Side-chain preferences of a minibinder against TATDN2

A phenylalanine projects from a helix of the putative deoxyribonuclease TATDN2, close to a strand whose backbone is available for pairing. A 66-residue minibinder covers this ring and lays one of its own strands alongside that of the target. All structures and binding outcomes described here are computed predictions, and none has been measured.

The target sequence is: MDVQKIVFRRQIQLALEMKKPLVIHCRDAEDDCLQILQEMVPRNYKIHCHCFTGDYSGAQRWMEAFPRLYIGLTPMVTYRQCVQTHNVARYLPLNKLLLETDAPYFLPKKIPKEEMALSHPGMAITVAERVAFFRQCSVQEVLQACRSNMRDMYGI

The starting binder is: SPPRRPEVLDLTPFFSDADAAGDDEARATLPPFTTPEDENVVFVIDVFRNERGRLASTLRVVRFVD

In silico complex, binder last:
């Protein structure tokens, strides 16, 4: 086993020992990353796939491996060319969705009740609007699901 | 101005010798960063391919606020 995979396993082990939520941002190493996570992380552990840029079959692979996992969608869903992200928005169960903004890049913001009333224009609301468009549901339904998911994932 | 706690701590350098040491030695070299009772702390692992095409990863401990 190469040293870099040993280091990754040790980093995972620390998070498990401290019993803290895992946020995973994976680029170009999805097969190795998922294999190692499946070997080490209990199936019922809460994981946030941060800044997800894969296709829906990729999202299904993560969700099958970890039933309590959440998929984070970024403002990429608003870009005309990002067909893979559009399909994730269309087909992802709402109880697996987290909404992300560009800043900060690696954590979704807590969505306060006031912002769920759409009183603050922002990138998170724009992402919610595009997801609602692709799913043919209300923006409030998307925001409410994300708030529930944030509460489950982070205890906020 | 009140003192500020770090919101992000990069622990990546503390795992460079992981293959030569067990978990207890890795824990012994870590700075104090959190306890199991901290409620607003998450572990962020970035996983990617380095220039040699091998899996690489970084670890940050992130404290979030309301």
């Amino acid at each position: 086993m190469d040293v870099q995979k040993i280091v990754f396993r040790r980093q995972i082990q620390l998070a498990l020992e401290m019993k803290k939520p895992l946020v995973i941002h994976c680029r170009d190493a999805e097969d190795d990353c998922l294999q190692i996570l499946q070997e080490m992380v209990p199936r019922n552990y809460k994981i946030h796939c941060h800044c997800f840029t894969g296709d829906y079959s990729g999202a299904q692979r993560w969700m099958e491996a970890f039933p309590r996992l959440y998929i984070g969608l970024t403002p990429m869903v608003t870009y005309r060319q990002c067909v893979q992200t559009h399909n994730v928005a269309r087909y992802l169960p709402l109880n697996k969705l987290l909404l992300e903004t560009d800043a900060p890049y690696f954590l979704p913001k807590k969505i306060p009740k006031e912002e769920m009333a759409l009183s603050h224009p922002g990138m998170a609301i724009t992402v919610a609007e595009r997801v609602a468009f692709f799913r043919q549901c209300s923006v409030q339904e998307v925001l409410q699901a994300c708030r529930s998911n944030m509460r489950d994932m982070y205890g906020i | 101005s009140p003192p500020r706690r770090p919101e992000v701590l990069d622990l990546t350098p503390f795992f460079s010798d992981a293959d030569a040491a067990g978990d207890d030695e890795a824990r012994a070299t870590l700075p104090p960063f959190t306890t199991p009772e901290d409620e607003n702390v998450v572990f962020v692992i970035d996983v990617f391919r380095n220039e040699r095409g091998r899996l690489a990863s970084t670890l940050r401990v992130v404290r979030f606020v309301d």

Binder Phe43, Ile45 and Val47 form backbone hydrogen bonds along the target from Pro21 to Arg27, and the latter two also touch the phenylalanine, Phe8. Each round mutates the parent sequence, meaning the best design so far, and is judged against it.

The first round introduces Ala21Glu/Asp23Asn. Binder Ala21 has no steady partner, and Asp23 only grazes target Arg10. If these mutations were made, binding would probably be about the same, so the parent sequence stays. Asn23 rests against target Arg10 and hydrogen bonds to its backbone, apparently to little effect, while Glu21 remains free.

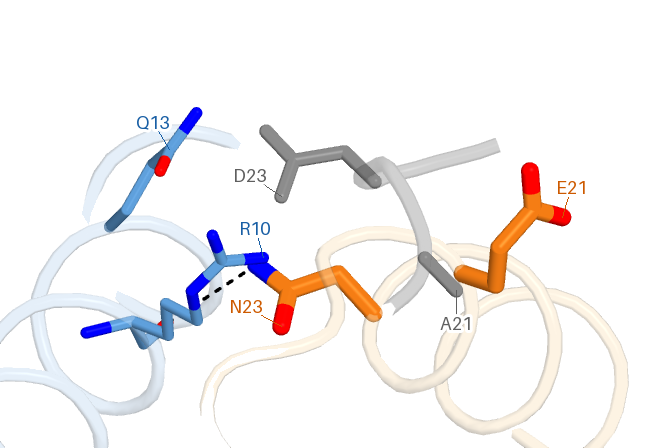
Ala21Glu/Asp23Asn near target Arg10 and Gln13, with the old binder superposed on the new pose, old side chains in gray, new ones in orange and target residues in blue. Each close-up shows one of several predicted models, with close polar atoms joined by dashes; a bond that most other predictions lack is treated as absent in the text.

Phe15Gln replaces a binder loop residue that lies against target Arg10, Gln11 and Leu14. Carrying this mutation, the binder is predicted to bind less readily. The glutamine merely brushes target Val7 and Gln11, which suggests that a flexible polar side chain covers this helix less well than a broad aromatic ring.

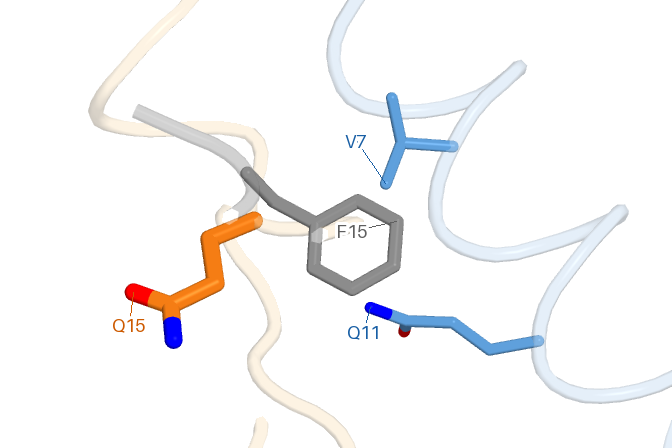
Phe15Gln near target Val7 and Gln11, with the old binder superposed on the new pose.

Arg54Val/Leu59Glu alters the binder's third strand, where Arg54 lightly touches target Asp2 and Gln4, and Leu59 rests on target Gln11. In this variant, the modelled association is far weaker than in the parent sequence. No reliable pose emerges, so the new contacts are unknown. A carboxylate may be costly to bury in place of leucine, but the two mutations cannot be separated.

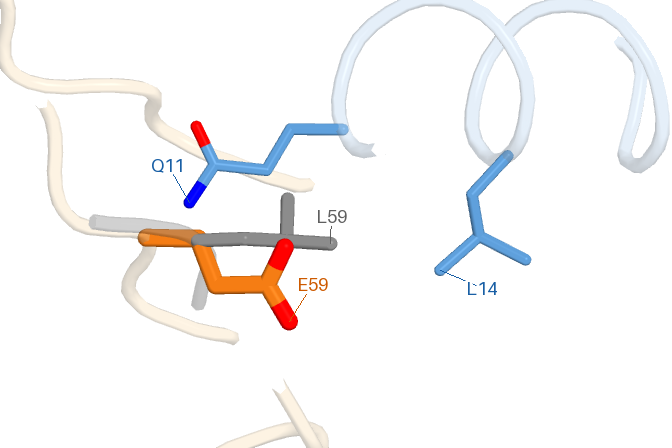
Leu59Glu with target Gln11 and Leu14.

Ala26Trp/Phe43Tyr enlarges two binder residues. Helical Ala26 grazes target Arg10, while Phe43 sits among target Leu14, Ala15, Met18 and Lys20. The predicted effect is to weaken binding greatly, and the binder can no longer be placed with confidence. The tyrosine hydroxyl may suit this largely nonpolar pocket poorly, or the tryptophan may crowd the target helix.

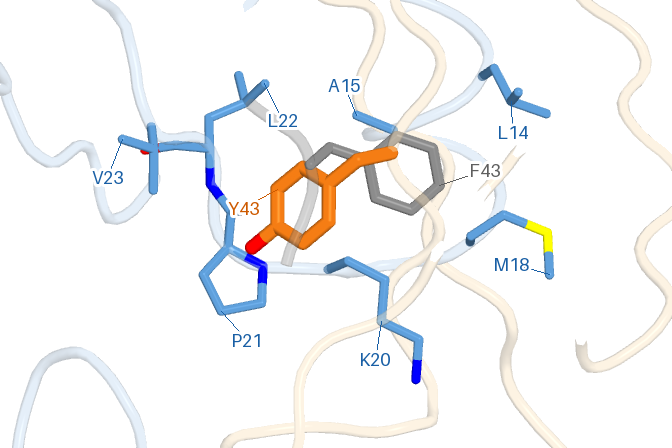
Phe43Tyr superposed on the earlier pose, among target Leu14, Ala15, Met18 and Lys20.

Asn50His/Arg54Asn changes two peripheral strand residues of the binder, both just reaching target Gln4 and the arginine also reaching Asp2. Owing to this pair, the complex is expected to weaken sharply. Neither new residue holds a contact, and binder Leu55 leaves target Phe8. Removing a positive charge near an aspartate may contribute, but such faint original contacts hardly explain so large a loss.

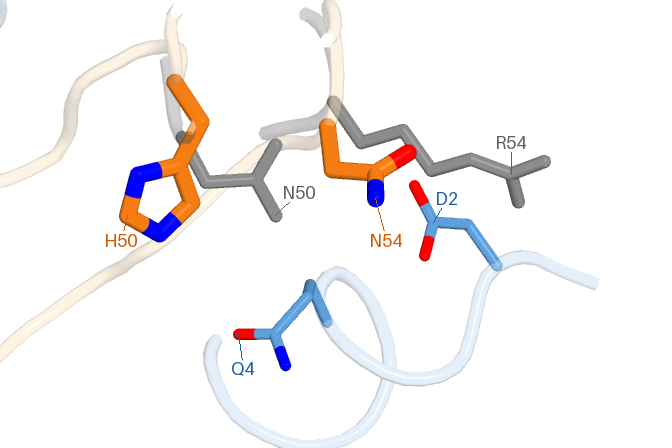
Asn50His/Arg54Asn with target Asp2 and Gln4.

Phe43Val/Ser57Asp shrinks the binder residue beside target Leu14 and Met18, and replaces a third-strand serine that touches target Phe8 and hydrogen bonds to Gln11. After these mutations, the computed affinity is much lower. Val43 preserves the backbone pairing and touches target Ala15, Met18 and Leu22, but misses Leu14 and Lys20. Asp57 stays on target Phe8 without the bond to Gln11. An underfilled pocket and a charge against an aromatic ring are both plausible causes.

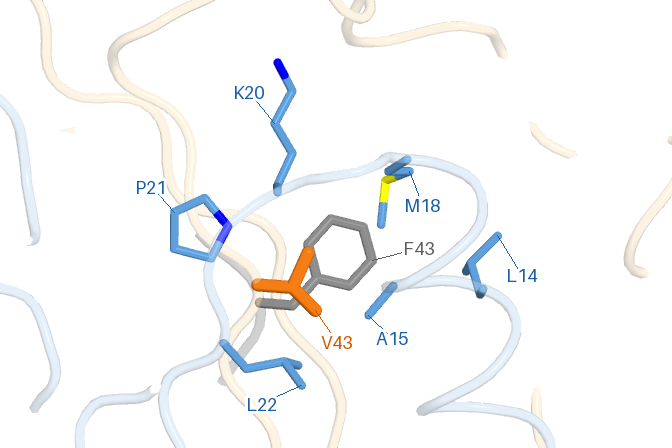
Phe43Val among target Leu14, Ala15, Met18, Lys20 and Leu22.

Val47Ser affects the binder's pairing strand where it meets target Phe8, Cys26 and Cys33. If this mutation were made, binding would probably be compromised. Serine keeps the backbone hydrogen bonds to target His25 and Arg27 but loses the side-chain packing, implying that nonpolar filling matters here in addition to strand pairing.

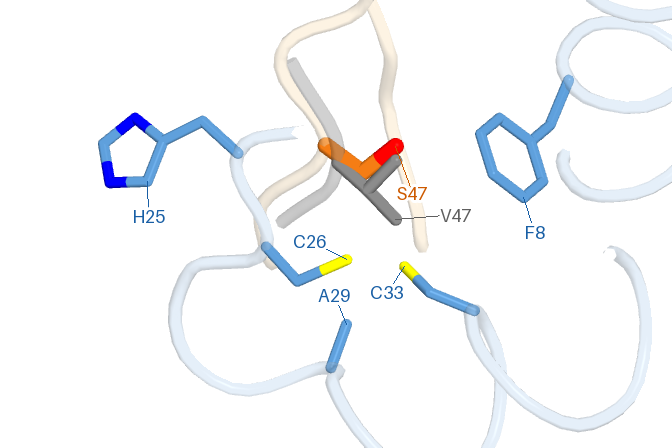
Val47Ser with target Phe8, His25, Cys26 and Cys33.

In Gly22Asn/Asp46Lys, the binder's helical glycine has no steady contact, whereas its strand aspartate hydrogen bonds to target His25. So modified, the binder is predicted to engage the target less readily. Asn22 remains free, and Lys46 lies against the histidine without bonding to it. The ring may prefer a hydrogen-bond acceptor, which the lysine side chain cannot supply.

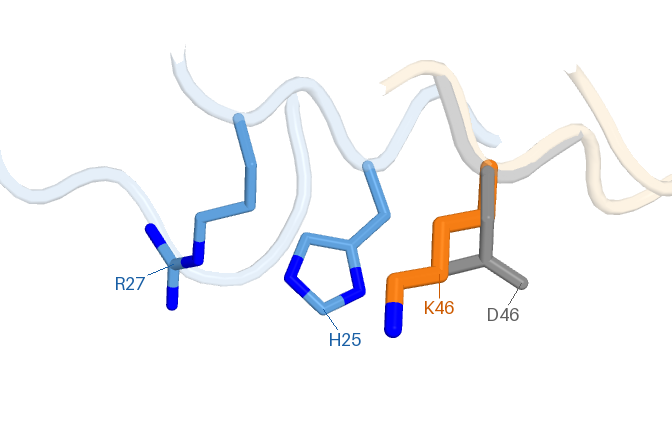
Asp46Lys with target His25 and Arg27.

Glu39Ala/Asp46Ser changes the same partner of target His25, together with a binder loop glutamate that skims target Lys20. In this variant, the modelled association is weaker than in the parent sequence. Ala39 still skims the lysine, and Ser46 scarcely reaches target His25 and Phe106. Both replacements of Asp46 thus lose the hydrogen bond, a likely shared cause, although neither is tested alone.

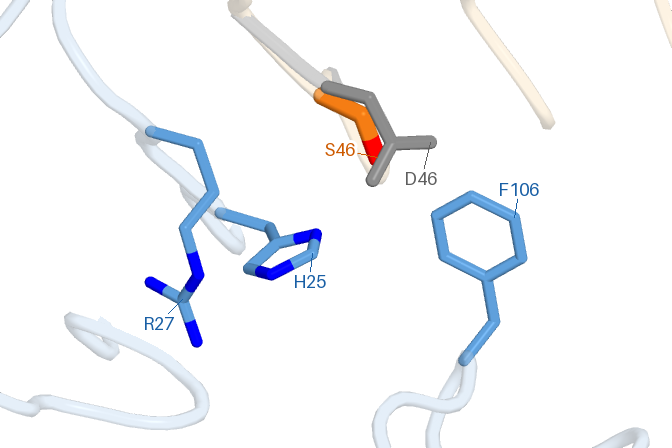
Asp46Ser with target His25, Arg27 and Phe106.

Thr35Asp/Ile45Tyr combines a binder loop position that grazes target Met18 and Lys20 with the centre of the pairing strand, where Ile45 nestles among target Phe8, Gln11, Ile12, Leu22 and Ile24. What the pair does to predicted binding is weaken it severely. The binder adopts a different pose, with Tyr45 on target Pro121 and Asp35 unengaged. Tyrosine is probably too large for the isoleucine's pocket, though the aspartate may share responsibility.

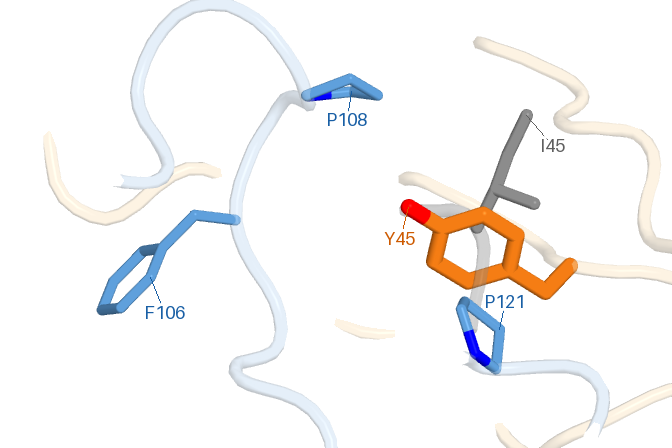
Ile45Tyr near target Phe106, Pro108 and Pro121, with the old binder superposed on the new pose.

Thr34Ile/Phe64Trp changes two binder loop residues. Thr34 just reaches target Met18, and Phe64 lies on target Tyr154 and Ile156. Owing to these mutations, the complex is predicted to strengthen, and the variant becomes the parent sequence. Ile34 now packs against the methionine, while Trp64 keeps the old partners and adds target Pro108. Elsewhere, the backbones of binder Ser16 and Asp19 gain hydrogen bonds to target Arg10. Greater nonpolar coverage probably helps, at either or both mutated sites.

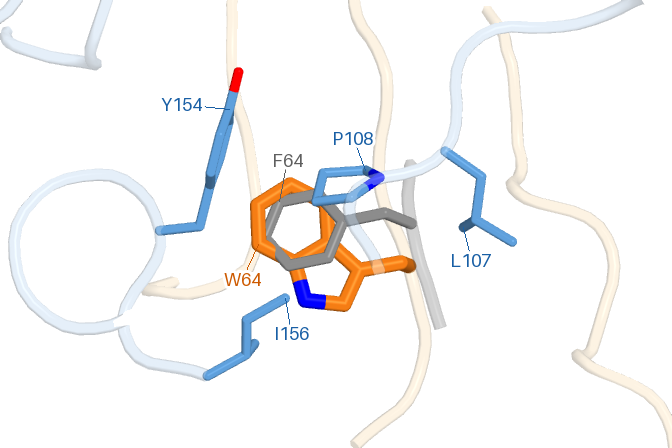
Phe64Trp with target Leu107, Pro108, Tyr154 and Ile156.

Pro36Val/Ser57Ala replaces a binder loop proline whose backbone bonds to target Lys20, and the serine that contacts target Phe8 and Gln11. After this change, the expected affinity is far lower. Val36 retains the backbone bond and touches target Met18. Ala57 keeps its packing and backbone bond but has no hydroxyl to offer target Gln11. That side-chain bond also disappears with Ser57Asp, hinting that it matters, although losing proline could equally loosen the loop.

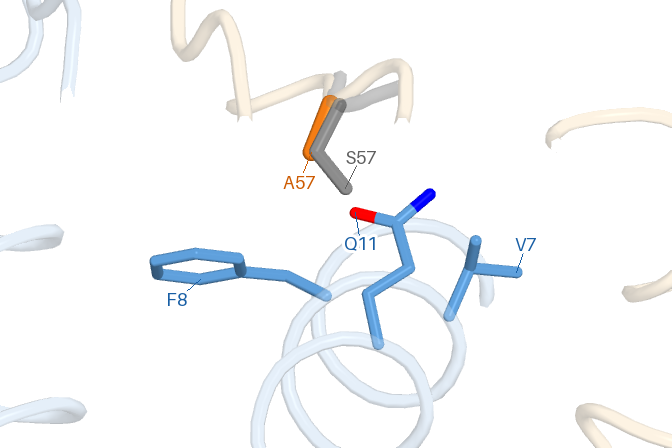
Ser57Ala with target Val7, Phe8 and Gln11.

Pro32Ser falls in the binder's helix, at a position without steady target contact. With this mutation, the binder is predicted to bind more readily, and Ser32 is carried forward. The serine makes no steady contact either, so the interface does not explain the gain. Restoring the backbone amide hydrogen that proline lacks may help the helix settle.

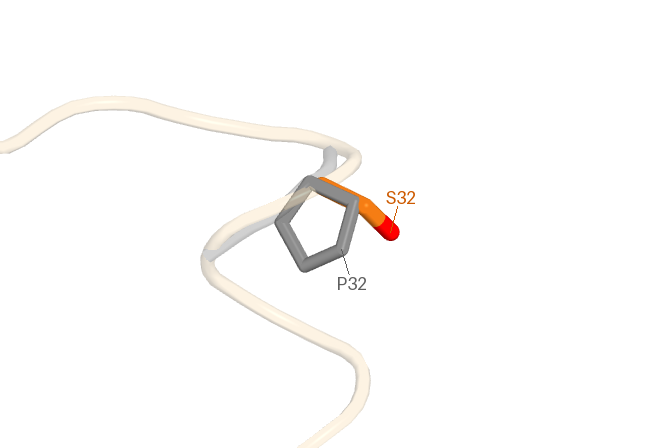
Pro32Ser, with no target residue close enough to draw.

Pro31Ser exchanges the neighbouring helical proline, which likewise stands clear of the target. In this variant, the modelled association is about as strong as in the parent sequence, which is retained. Ser31 finds no partner, consistent with a tolerant position outside the interface.

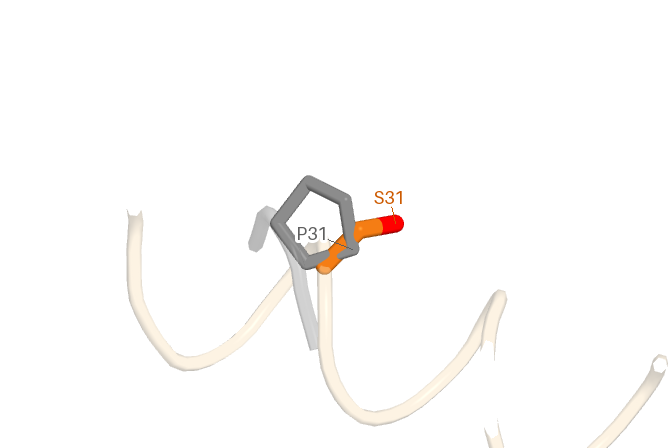
Pro31Ser, with no target residue within drawing distance.

Arg27Gln/Arg49Lys replaces two binder arginines. Helical Arg27 rests on target Leu14 and forms a salt bridge with Glu17, while Arg49, on the pairing strand, contacts target Asp28 and Ala29 and forms another with Asp32. The computed effect is to weaken binding greatly. Gln27 disengages, and Lys49 keeps its other contacts but loses the bridge. The two missing ion pairs are the likely cause, in unknown proportion, since glutamine lacks arginine's charge and lysine its reach.

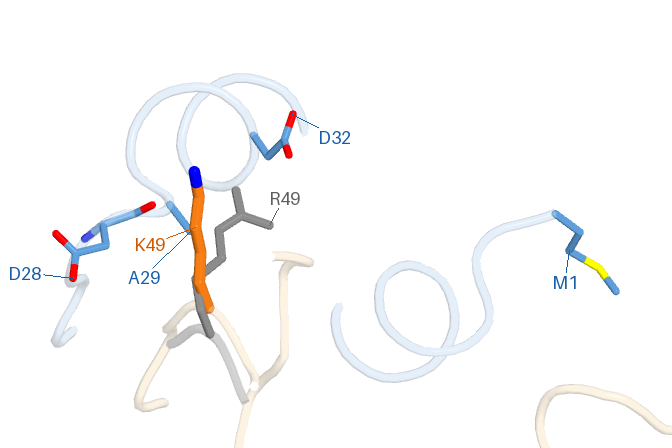
Arg49Lys with target Met1, Asp28, Ala29 and Asp32.

Leu11Gln alters a binder loop residue in only glancing contact with target Leu14. Owing to this mutation, the complex is expected to weaken markedly. The new glutamine lies against target Lys109, and binder Ser16 and Asp19 lose their bonds to target Arg10. The leucine may therefore serve mainly to hold the loop in position.

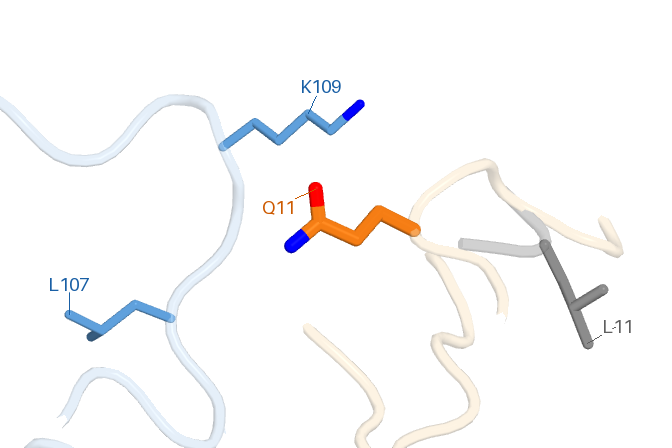
Leu11Gln near target Leu107 and Lys109, with the old binder superposed on the new pose.

Pro31Ser/Glu51Ala joins the earlier helix mutation to one in a binder loop, and neither original residue has a steady target partner. After both mutations, the predicted affinity is higher, and the variant becomes the parent sequence. The new residues also stay out of contact, although binder Phe43 regains target Leu14. Since Pro31Ser alone changes little, the gain seems to require Glu51Ala. Direct contacts do not account for it, but less negative charge might suit the acidic target region around Asp28 and Asp32.

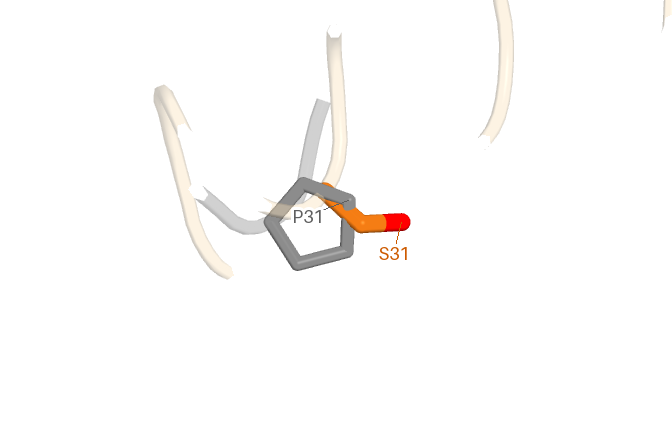
Pro31Ser in the double mutant, with no target residue near enough to show.

Pro36Trp/Val62Trp introduces two large rings into the binder. Pro36 at this stage touches target Met18 and bonds through its backbone to Lys20, while third-strand Val62 grazes target Pro108. After these mutations, the computed affinity is lower. Trp36 keeps the backbone bond but leaves the methionine, and Trp62 finds no steady partner, suggesting that neither position directs extra bulk usefully toward the target.

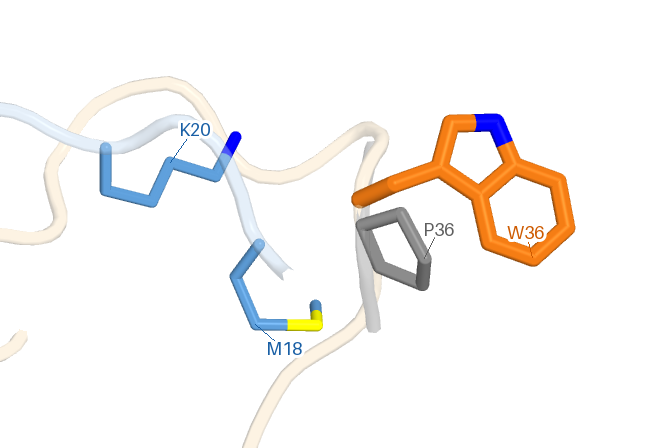
Pro36Trp with target Met18 and Lys20.

The best design overall carries Pro31Ser/Pro32Ser/Thr34Ile/Glu51Ala/Phe64Trp. It is predicted to bind far better than the starting binder, and its interface is modelled with confidence.

Its sequence is: SPPRRPEVLDLTPFFSDADAAGDDEARATLSSFITPEDENVVFVIDVFRNARGRLASTLRVVRWVD

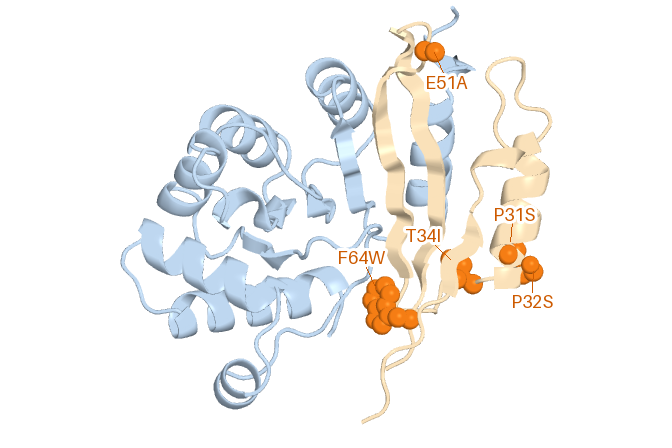
The final complex, with the target in pale blue, the binder in pale orange and side chains that differ from the start as orange spheres.

The predictions favor a binder strand that pairs with target residues 21 to 27 and fills the adjacent pockets with closely fitting nonpolar side chains: phenylalanine at 43, isoleucine at 45 and valine at 47. Around this core they favor binder Asp46 for target His25, Ser57 for target Gln11, and arginines at 27 and 49 for target Glu17 and Asp32. Of these positions only 47 is tested alone, so the other preferences are inferred from paired mutations.

Farther out, the favored binder keeps an aromatic Phe15 on the target helix and a nonpolar Leu11 in the same loop, and combines Ile34 on target Met18 with Trp64 among target Pro108, Tyr154 and Ile156. Away from the interface, serine is preferred to proline at 32, as is Ala51 in company with Ser31. The predictions argue against polar replacements at the nonpolar anchors, against resizing the core side chains or placing tryptophans at both 36 and 62, and against giving up the salt bridges and side-chain hydrogen bonds. They also advise caution with binder Arg54, since both variants that replace it fare far worse despite its slight contact with the target.